Designing a minibinder for a bacterial peroxiredoxin

The target is a bacterial thioredoxin-dependent peroxiredoxin, an enzyme that reduces peroxides. Its binding site is made of loops, strands and a little helix, with hydrophobic side chains set among lysines and arginines.

Target sequence: MSELITAASLSGKAAPDFRLADASGAPRGLADFAGTWLVLYFYPKASTPGCTREARDFTCMLPDFTAAGAAVVGVSPDSPKAIGNFTLKQDLGVALLSDPDRAVAKAYGAFGTKMMYGKAVTGIVRSTFLIGPDGTVRAVWSPVKVDGHAQAVLDELRRLAGK

Starting binder, 70 residues with three helices: QRSDDERHERELRAYAELRVIHRRRRAILRSGDPGSPAARRRLAALERQARALMDRYPGIRDQMLDLDNE

Backbone model:
Amino acid sequence: MSELITAASLSGKAAPDFRLADASGAPRGLADFAGTWLVLYFYPKASTPGCTREARDFTCMLPDFTAAGAAVVGVSPDSPKAIGNFTLKQDLGVALLSDPDRAVAKAYGAFGTKMMYGKAVTGIVRSTFLIGPDGTVRAVWSPVKVDGHAQAVLDELRRLAGK
Amino acid sequence: QRSDDERHERELRAYAELRVIHRRRRAILRSGDPGSPAARRRLAALERQARALMDRYPGIRDQMLDLDNE
Repeated sequence: MSELITAASLSGKAAPDFRLADASGAPRGLADFAGTWLVLYFYPKASTPGCTREARDFTCMLPDFTAAGAAVVGVSPDSPKAIGNFTLKQDLGVALLSDPDRAVAKAYGAFGTKMMYGKAVTGIVRSTFLIGPDGTVRAVWSPVKVDGHAQAVLDELRRLAGK
Repeated sequence: QRSDDERHERELRAYAELRVIHRRRRAILRSGDPGSPAARRRLAALERQARALMDRYPGIRDQMLDLDNE
């Protein structure tokens, strides 16, 4: 039957749990955000152009997300060292977490397969989940086109949080 | 640590090459005659190049699905 969970199927459901290392190696989990909104986004690889633009867009708008009651957290298969270097080089304000076995991406349906260049290719699907204070997924974007994305997430957050 | 940094950098360069290949492929597909023998030969060459990069640098596979979003 279905071999992968679709990101869209999580809308209205409890967000899958996670506990992942940040750049320092310290564990961060879904429970750390209980009682606040959480923008949890998945991106394929630190220090690439799309991932850099996305992280910088969220960083630039972080005061607006904070004012609306949300934290912003990015997840990729990169090592803690690679996400640390990415954070420093790009002066990022968003928290980044390391998912090296892609288990959290798979649990969220941010992982897929497509025929490309005559081969089945499996990898990260750029995705964003807006998770309410009670841990329920309230909105899903998958796949994400980076242009305009951070603003679209903020607009939906404001709508759902009654702003 | 140094080996991880070197691998990461090689993967970044390989992905940069792959983005160029992907753009060239899309340009041929959007051209006036993407089914011509010349276009088909160019597409086949680009496909070989992309597959070679994926084989040599398997870590770039995480980024592959994102190419169509750019």

All structures and changes in binding described here are computed, not measured in a laboratory. Each variant is built on the current lead, initially the starting binder, and compared with it. Substitutions always refer to the binder.

1. Problem: Binder Arg19, in helix 1, only grazes target Pro49. What does Arg19Leu do? Solution: Computed binding holds steady, and the lead stays. Leucine finds no lasting partner, suggesting that the arginine contributes little in this design.

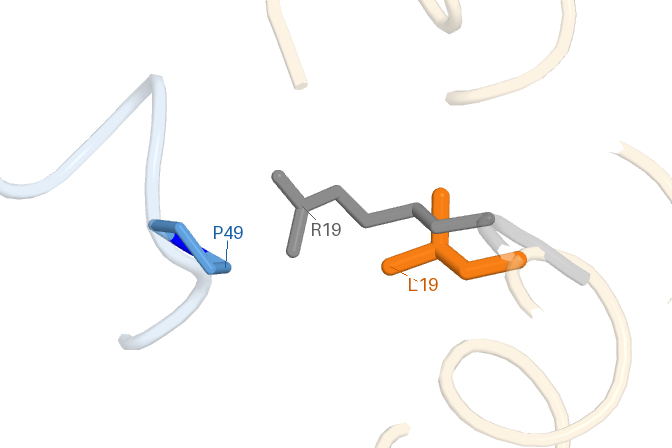
Arg19Leu near target Pro49, with the old side chain gray, the new one orange and target residues blue. These views use one predicted model apiece and draw its polar contacts as dashes; a bond that most other predictions lack is treated as absent in the text.

2. Problem: What if the same arginine, at the edge of target Pro49, undergoes Arg19Gly? Solution: This variant comes out behind in the prediction. Like leucine, glycine makes no steady contact, so the likely difference is that its flexibility destabilizes the helix.

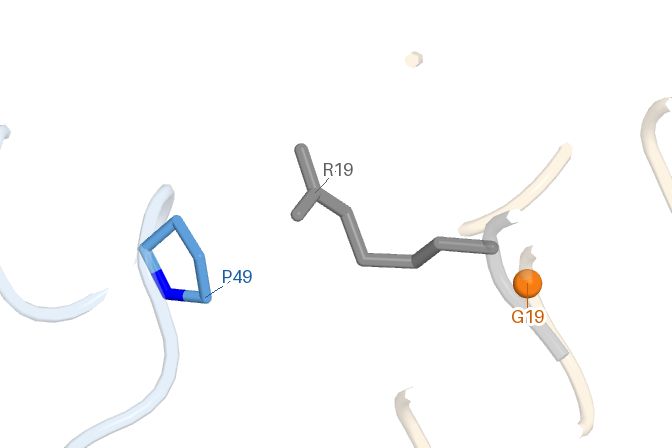
Arg19Gly near target Pro49.

3. Problem: In binder helix 3, Asp66 touches target Pro44 and forms a salt bridge with target Arg126, while Asn69 hydrogen-bonds to the backbone of target Val144. How do Asp66Tyr and Asn69Trp fare together? Solution: Computed binding goes down. The tyrosine merely brushes target Arg53 and Arg126, and the tryptophan rests on target Pro143. Losing the polar pairings probably hurts, though neither substitution is isolated.

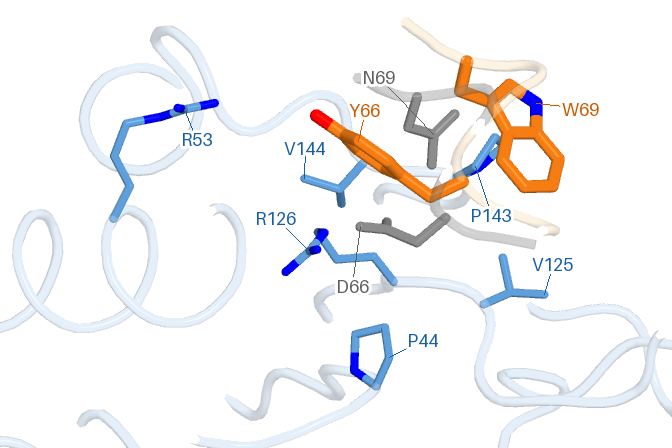
Asp66Tyr and Asn69Trp with target Pro44, Arg53, Arg126, Pro143 and Val144.

4. Problem: Binder Leu67, in helix 3, lies against target Met116. What follows from Leu67Val? Solution: It scores level with the current lead and is not kept. The shorter valine hardly reaches the methionine, so close packing here seems dispensable.

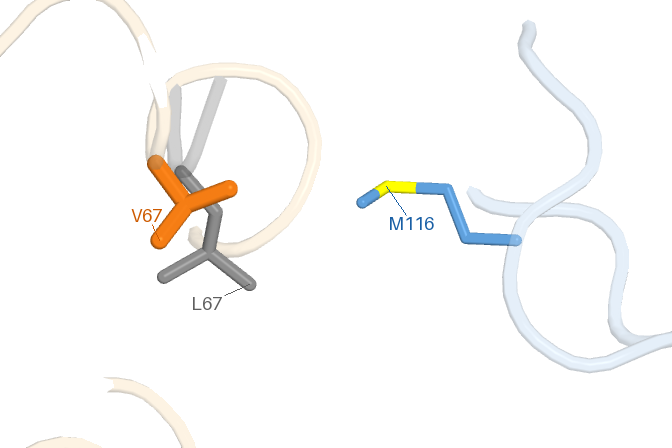
Leu67Val beside target Met116.

5. Problem: Gln1, at the binder's tip, skims target Lys81. Does Gln1Ile matter? Solution: The prediction is essentially unchanged, and the lead stays. Isoleucine makes no steady contact, as might be expected at a chain end.

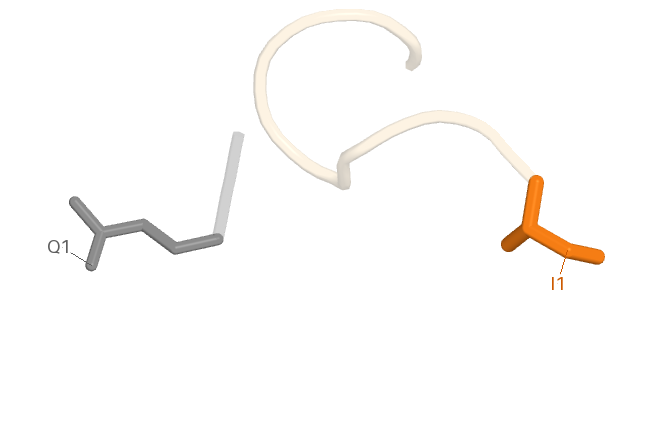
Gln1Ile, with the old binder overlaid on the new pose and no target residue close enough to draw.

6. Problem: Binder Arg51, in helix 2, leans on target Tyr117 and Lys119. What is the effect of Arg51Val? Solution: Computed binding is about the same, so the substitution is set aside. Valine touches only the lysine. Removing a positive charge near that lysine may offset the lost packing.

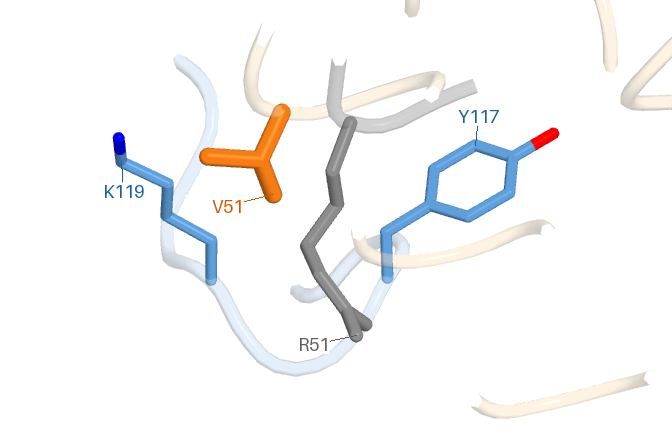
Arg51Val with target Tyr117 and Lys119.

7. Problem: Binder Asp5, in helix 1, forms a salt bridge with target Lys81. How does Asp5Glu compare? Solution: The two come out even in the prediction, and the lead stays. Glutamate keeps the charge and the bridge, which apparently tolerates either length.

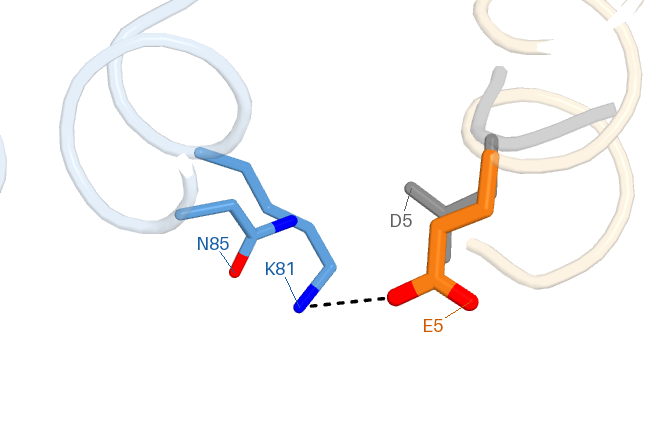
Asp5Glu with target Lys81 and Asn85.

8. Problem: Binder Leu65, in helix 3, sits against target strand residues Gly112, Lys114 and Gly123, while binder Arg19 grazes target Pro49. What happens with Arg19Tyr and Leu65Asp? Solution: The variant scores far below the current lead, and the binder can no longer be placed reliably on the target. Forcing a charge into a site that held leucine is a plausible cause, but the tyrosine may contribute.

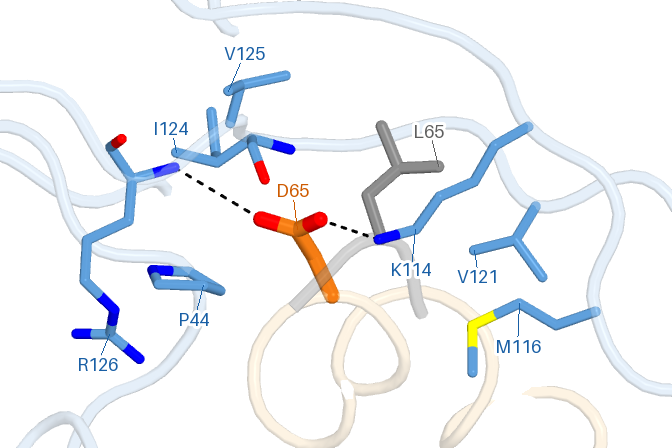
Leu65Asp amid target Pro44, Lys114, Met116, Val121 and Ile124.

9. Problem: With binder Leu65 against target Gly112, Lys114 and Gly123, what does Leu65Ile do? Solution: It is predicted to boost binding and becomes the current lead. Isoleucine keeps those neighbors and adds target Thr122, so its branching may fit the strands better. Elsewhere, binder Met54 gains target Tyr117 and Lys119, while helix 1 loses some contact with target Lys45 and Ser47.

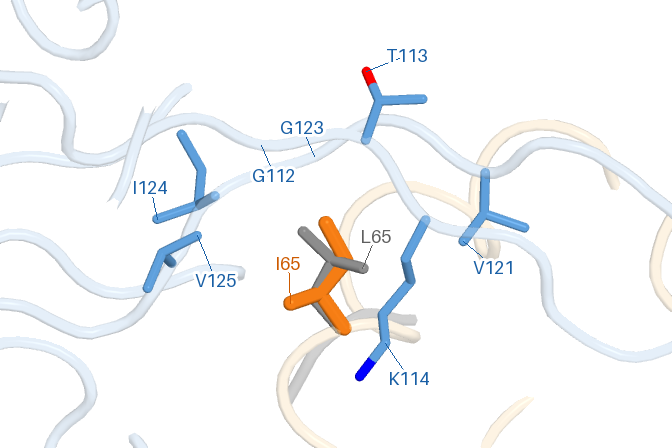
Leu65Ile with target Gly112, Thr113, Lys114 and Gly123.

10. Problem: Binder Glu47, in helix 2, touches target Tyr117. How does Glu47Trp fare? Solution: Computed binding hardly moves, and the lead stays. Tryptophan also reaches target Lys119 and Val121, but Tyr117 loses its hydrogen bond to binder His22 and its packing with binder Ala50 and Arg51. The gains and losses may cancel.

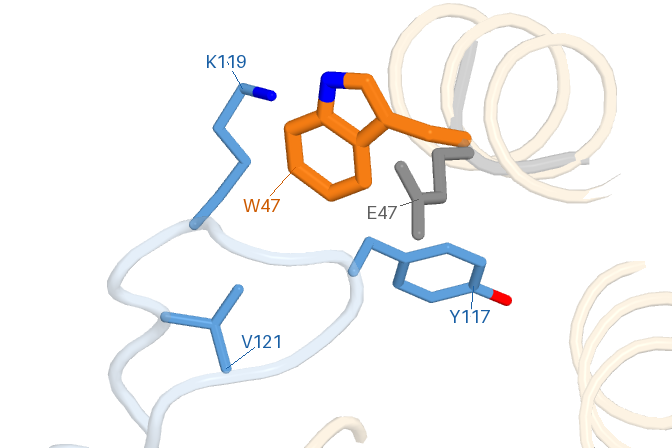
Glu47Trp with target Tyr117, Lys119 and Val121, the old binder overlaid on the new pose.

11. Problem: In the current lead, binder Arg51 contacts target Tyr117 and Lys119, and binder Asn69 contacts target Pro143. What comes of Arg51Met with Asn69Trp? Solution: The pair is predicted to diminish binding sharply. Methionine keeps the arginine's partners, whereas tryptophan moves to target Gly50. Since position 51 tolerates valine, bulk at 69 is the likelier cause, though it is not tested alone.

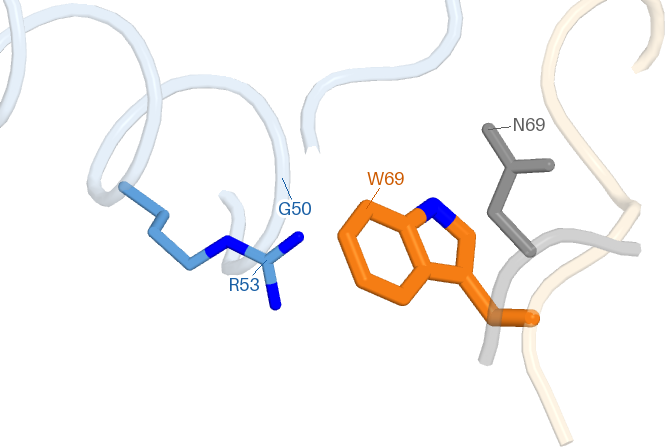
Asn69Trp with target Gly50 and Arg53, the old binder overlaid on the new pose.

12. Problem: Binder His22, in helix 1, touches target Tyr117 and hydrogen-bonds to it. What does His22Tyr change? Solution: Computed binding goes down steeply. The new ring meets target Met116 instead, and binder Arg51 and Met54 also lose hold of target Tyr117. The larger side chain probably disrupts the cradle around that residue.

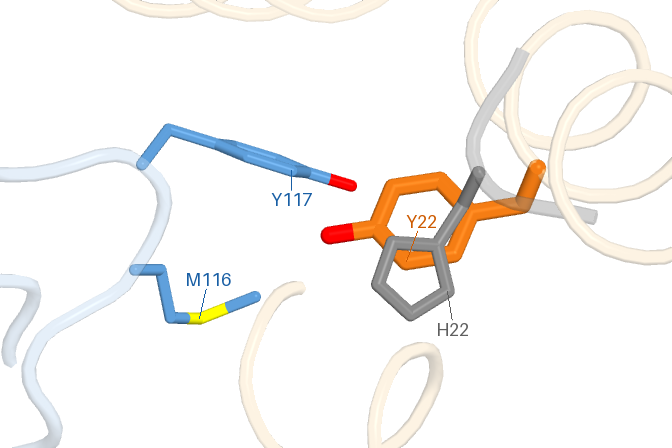
His22Tyr with target Met116 and Tyr117.

13. Problem: Binder Gln63, in helix 3, lies along target Pro44 and Lys45. What results from Gln63Trp? Solution: The variant comes out ahead in the prediction and is carried forward. Tryptophan rests against the lysine, whose hydrocarbon stem can suit an aromatic ring. It may also help seat helix 1, where binder His8, Tyr15 and Arg19 gain contacts with target Lys45, Thr48 and Pro49, respectively.

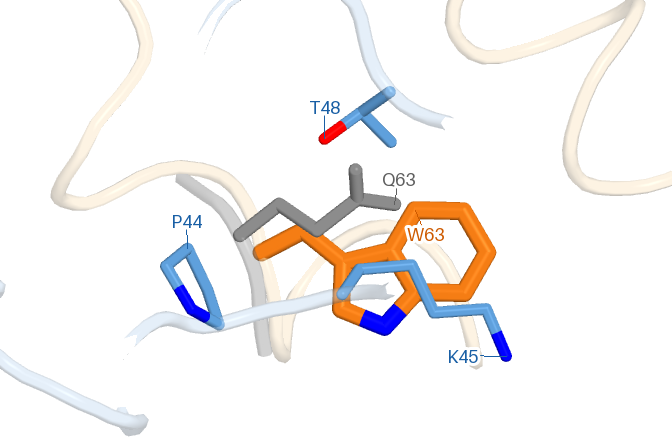
Gln63Trp with target Pro44, Lys45 and Thr48.

14. Problem: Binder Ala50, in helix 2, abuts target Tyr117. How does Ala50Leu compare? Solution: It falls far behind in the prediction. Leucine still touches the tyrosine, but binder Glu47 and Arg51 no longer do. The extra bulk likely wedges the helix away from the ring.

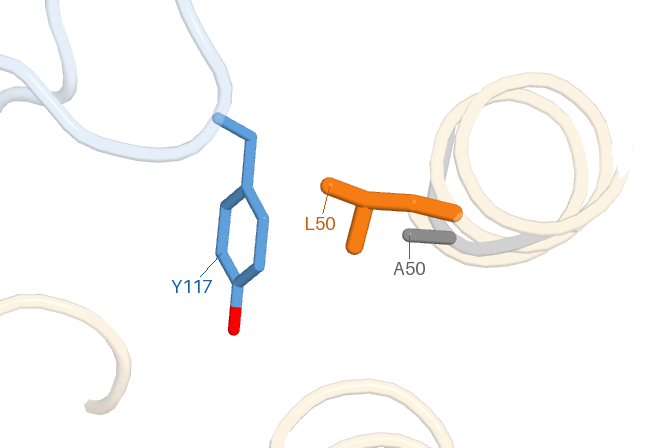
Ala50Leu beside target Tyr117, the old binder overlaid on the new pose.

15. Problem: Binder Ile65 now contacts target Gly112, Thr113, Thr122, Gly123 and Val125, and the binder's terminal Glu70 hydrogen-bonds to the backbone of target Gly50. What do Ile65Ser and Glu70Ser do? Solution: Together they score far below the current lead. Binder Ser65 trades that packing for a hydrogen bond to the backbone of target Ile124, and binder Ser70 has no steady partner. Lost hydrophobic packing is a likely reason, although the two effects cannot be separated.

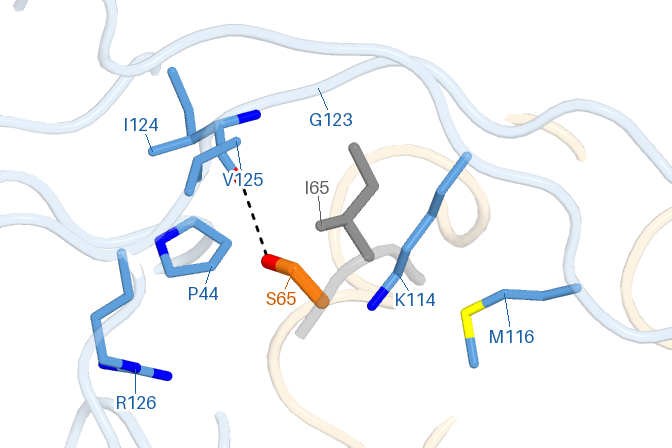
Ile65Ser with target Lys114, Gly123, Ile124 and Val125.

16. Problem: Binder Glu47 touches target Tyr117, and binder Glu70 bonds to the backbone of target Gly50. What about Glu47Trp with Glu70Asn? Solution: This pair is predicted to diminish binding. Tryptophan spreads over target Tyr117, Lys119 and Val121, while asparagine hydrogen-bonds to the backbone of target Val144 and Val146. Binder His22 loses its bond to target Tyr117, but that also happens without a net cost in variant 10, so the contacts do not fully explain the drop.

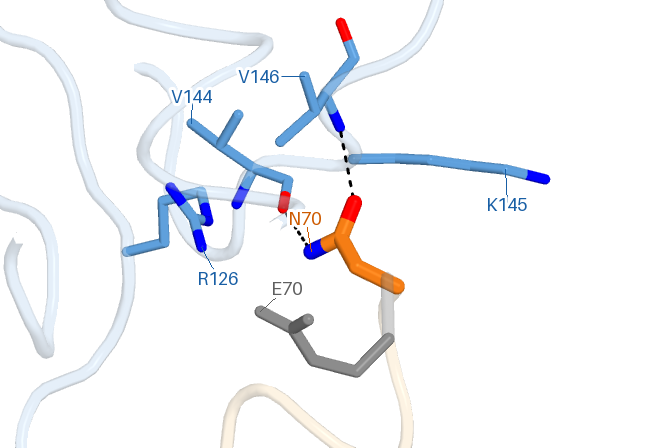
Glu70Asn with target Arg126, Val144, Lys145 and Val146, the old binder overlaid on the new pose.

17. Problem: Binder Arg51 leans on target Tyr117 and Lys119, and binder Glu70 bonds to target Gly50. How does Arg51Val fare with Glu70Asn? Solution: Computed binding goes up, making this the current lead. Valine only brushes the arginine's partners. The new asparagine touches target Val146 and takes over from binder Asn69 the hydrogen bonds to the backbone of target Val144 and Val146. An anchored tail and less repulsion near target Lys119 may both help, but neither substitution is tested alone on this lead.

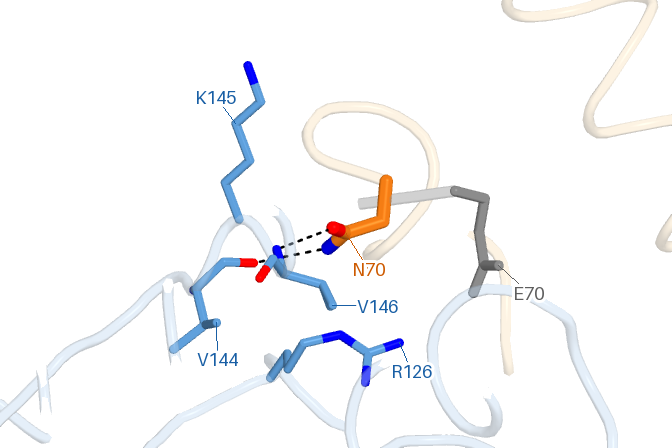
Glu70Asn near target Arg126 and Val144 to Val146, the old binder overlaid on the new pose.

The best design is variant 17, which carries Arg51Val, Gln63Trp, Leu65Ile and Glu70Asn. It comes out far ahead of the starting binder in the prediction, with a confidently modelled interface.

Final sequence: QRSDDERHERELRAYAELRVIHRRRRAILRSGDPGSPAARRRLAALERQAVALMDRYPGIRDWMIDLDNN

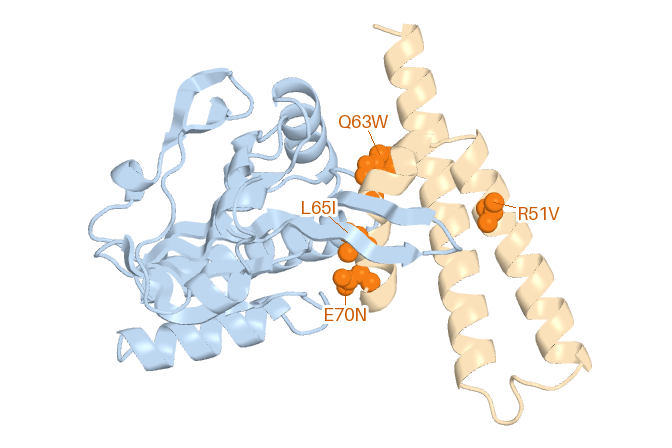
The final complex, with the target pale blue, the binder pale orange and side chains that differ from the start as orange spheres.

The predictions favor a binder whose helix 3 combines hydrophobic packing with charge pairing. Isoleucine at 65 fits the target strands around Gly112 and Gly123, tryptophan at 63 meets target Lys45 and Thr48, and methionine at 64, never varied, contacts target Met116, Tyr117 and Val121. Aspartates at 66 and 68 pair with target Arg126 and Lys114. Asparagine at 70, favored together with valine at 51, bonds to exposed target backbone.

The predictions also favor a snug cradle for target Tyr117, with histidine at binder position 22, a small alanine at 50 and Met54 alongside. Binder positions 1, 5 and 67 tolerate the substitutions tried. The clearest things to avoid are added bulk at 22 or 50 and glycine at 19. On the less certain evidence of paired substitutions, polar residues at 65 and large aromatics at 66 or 69 are also disfavored.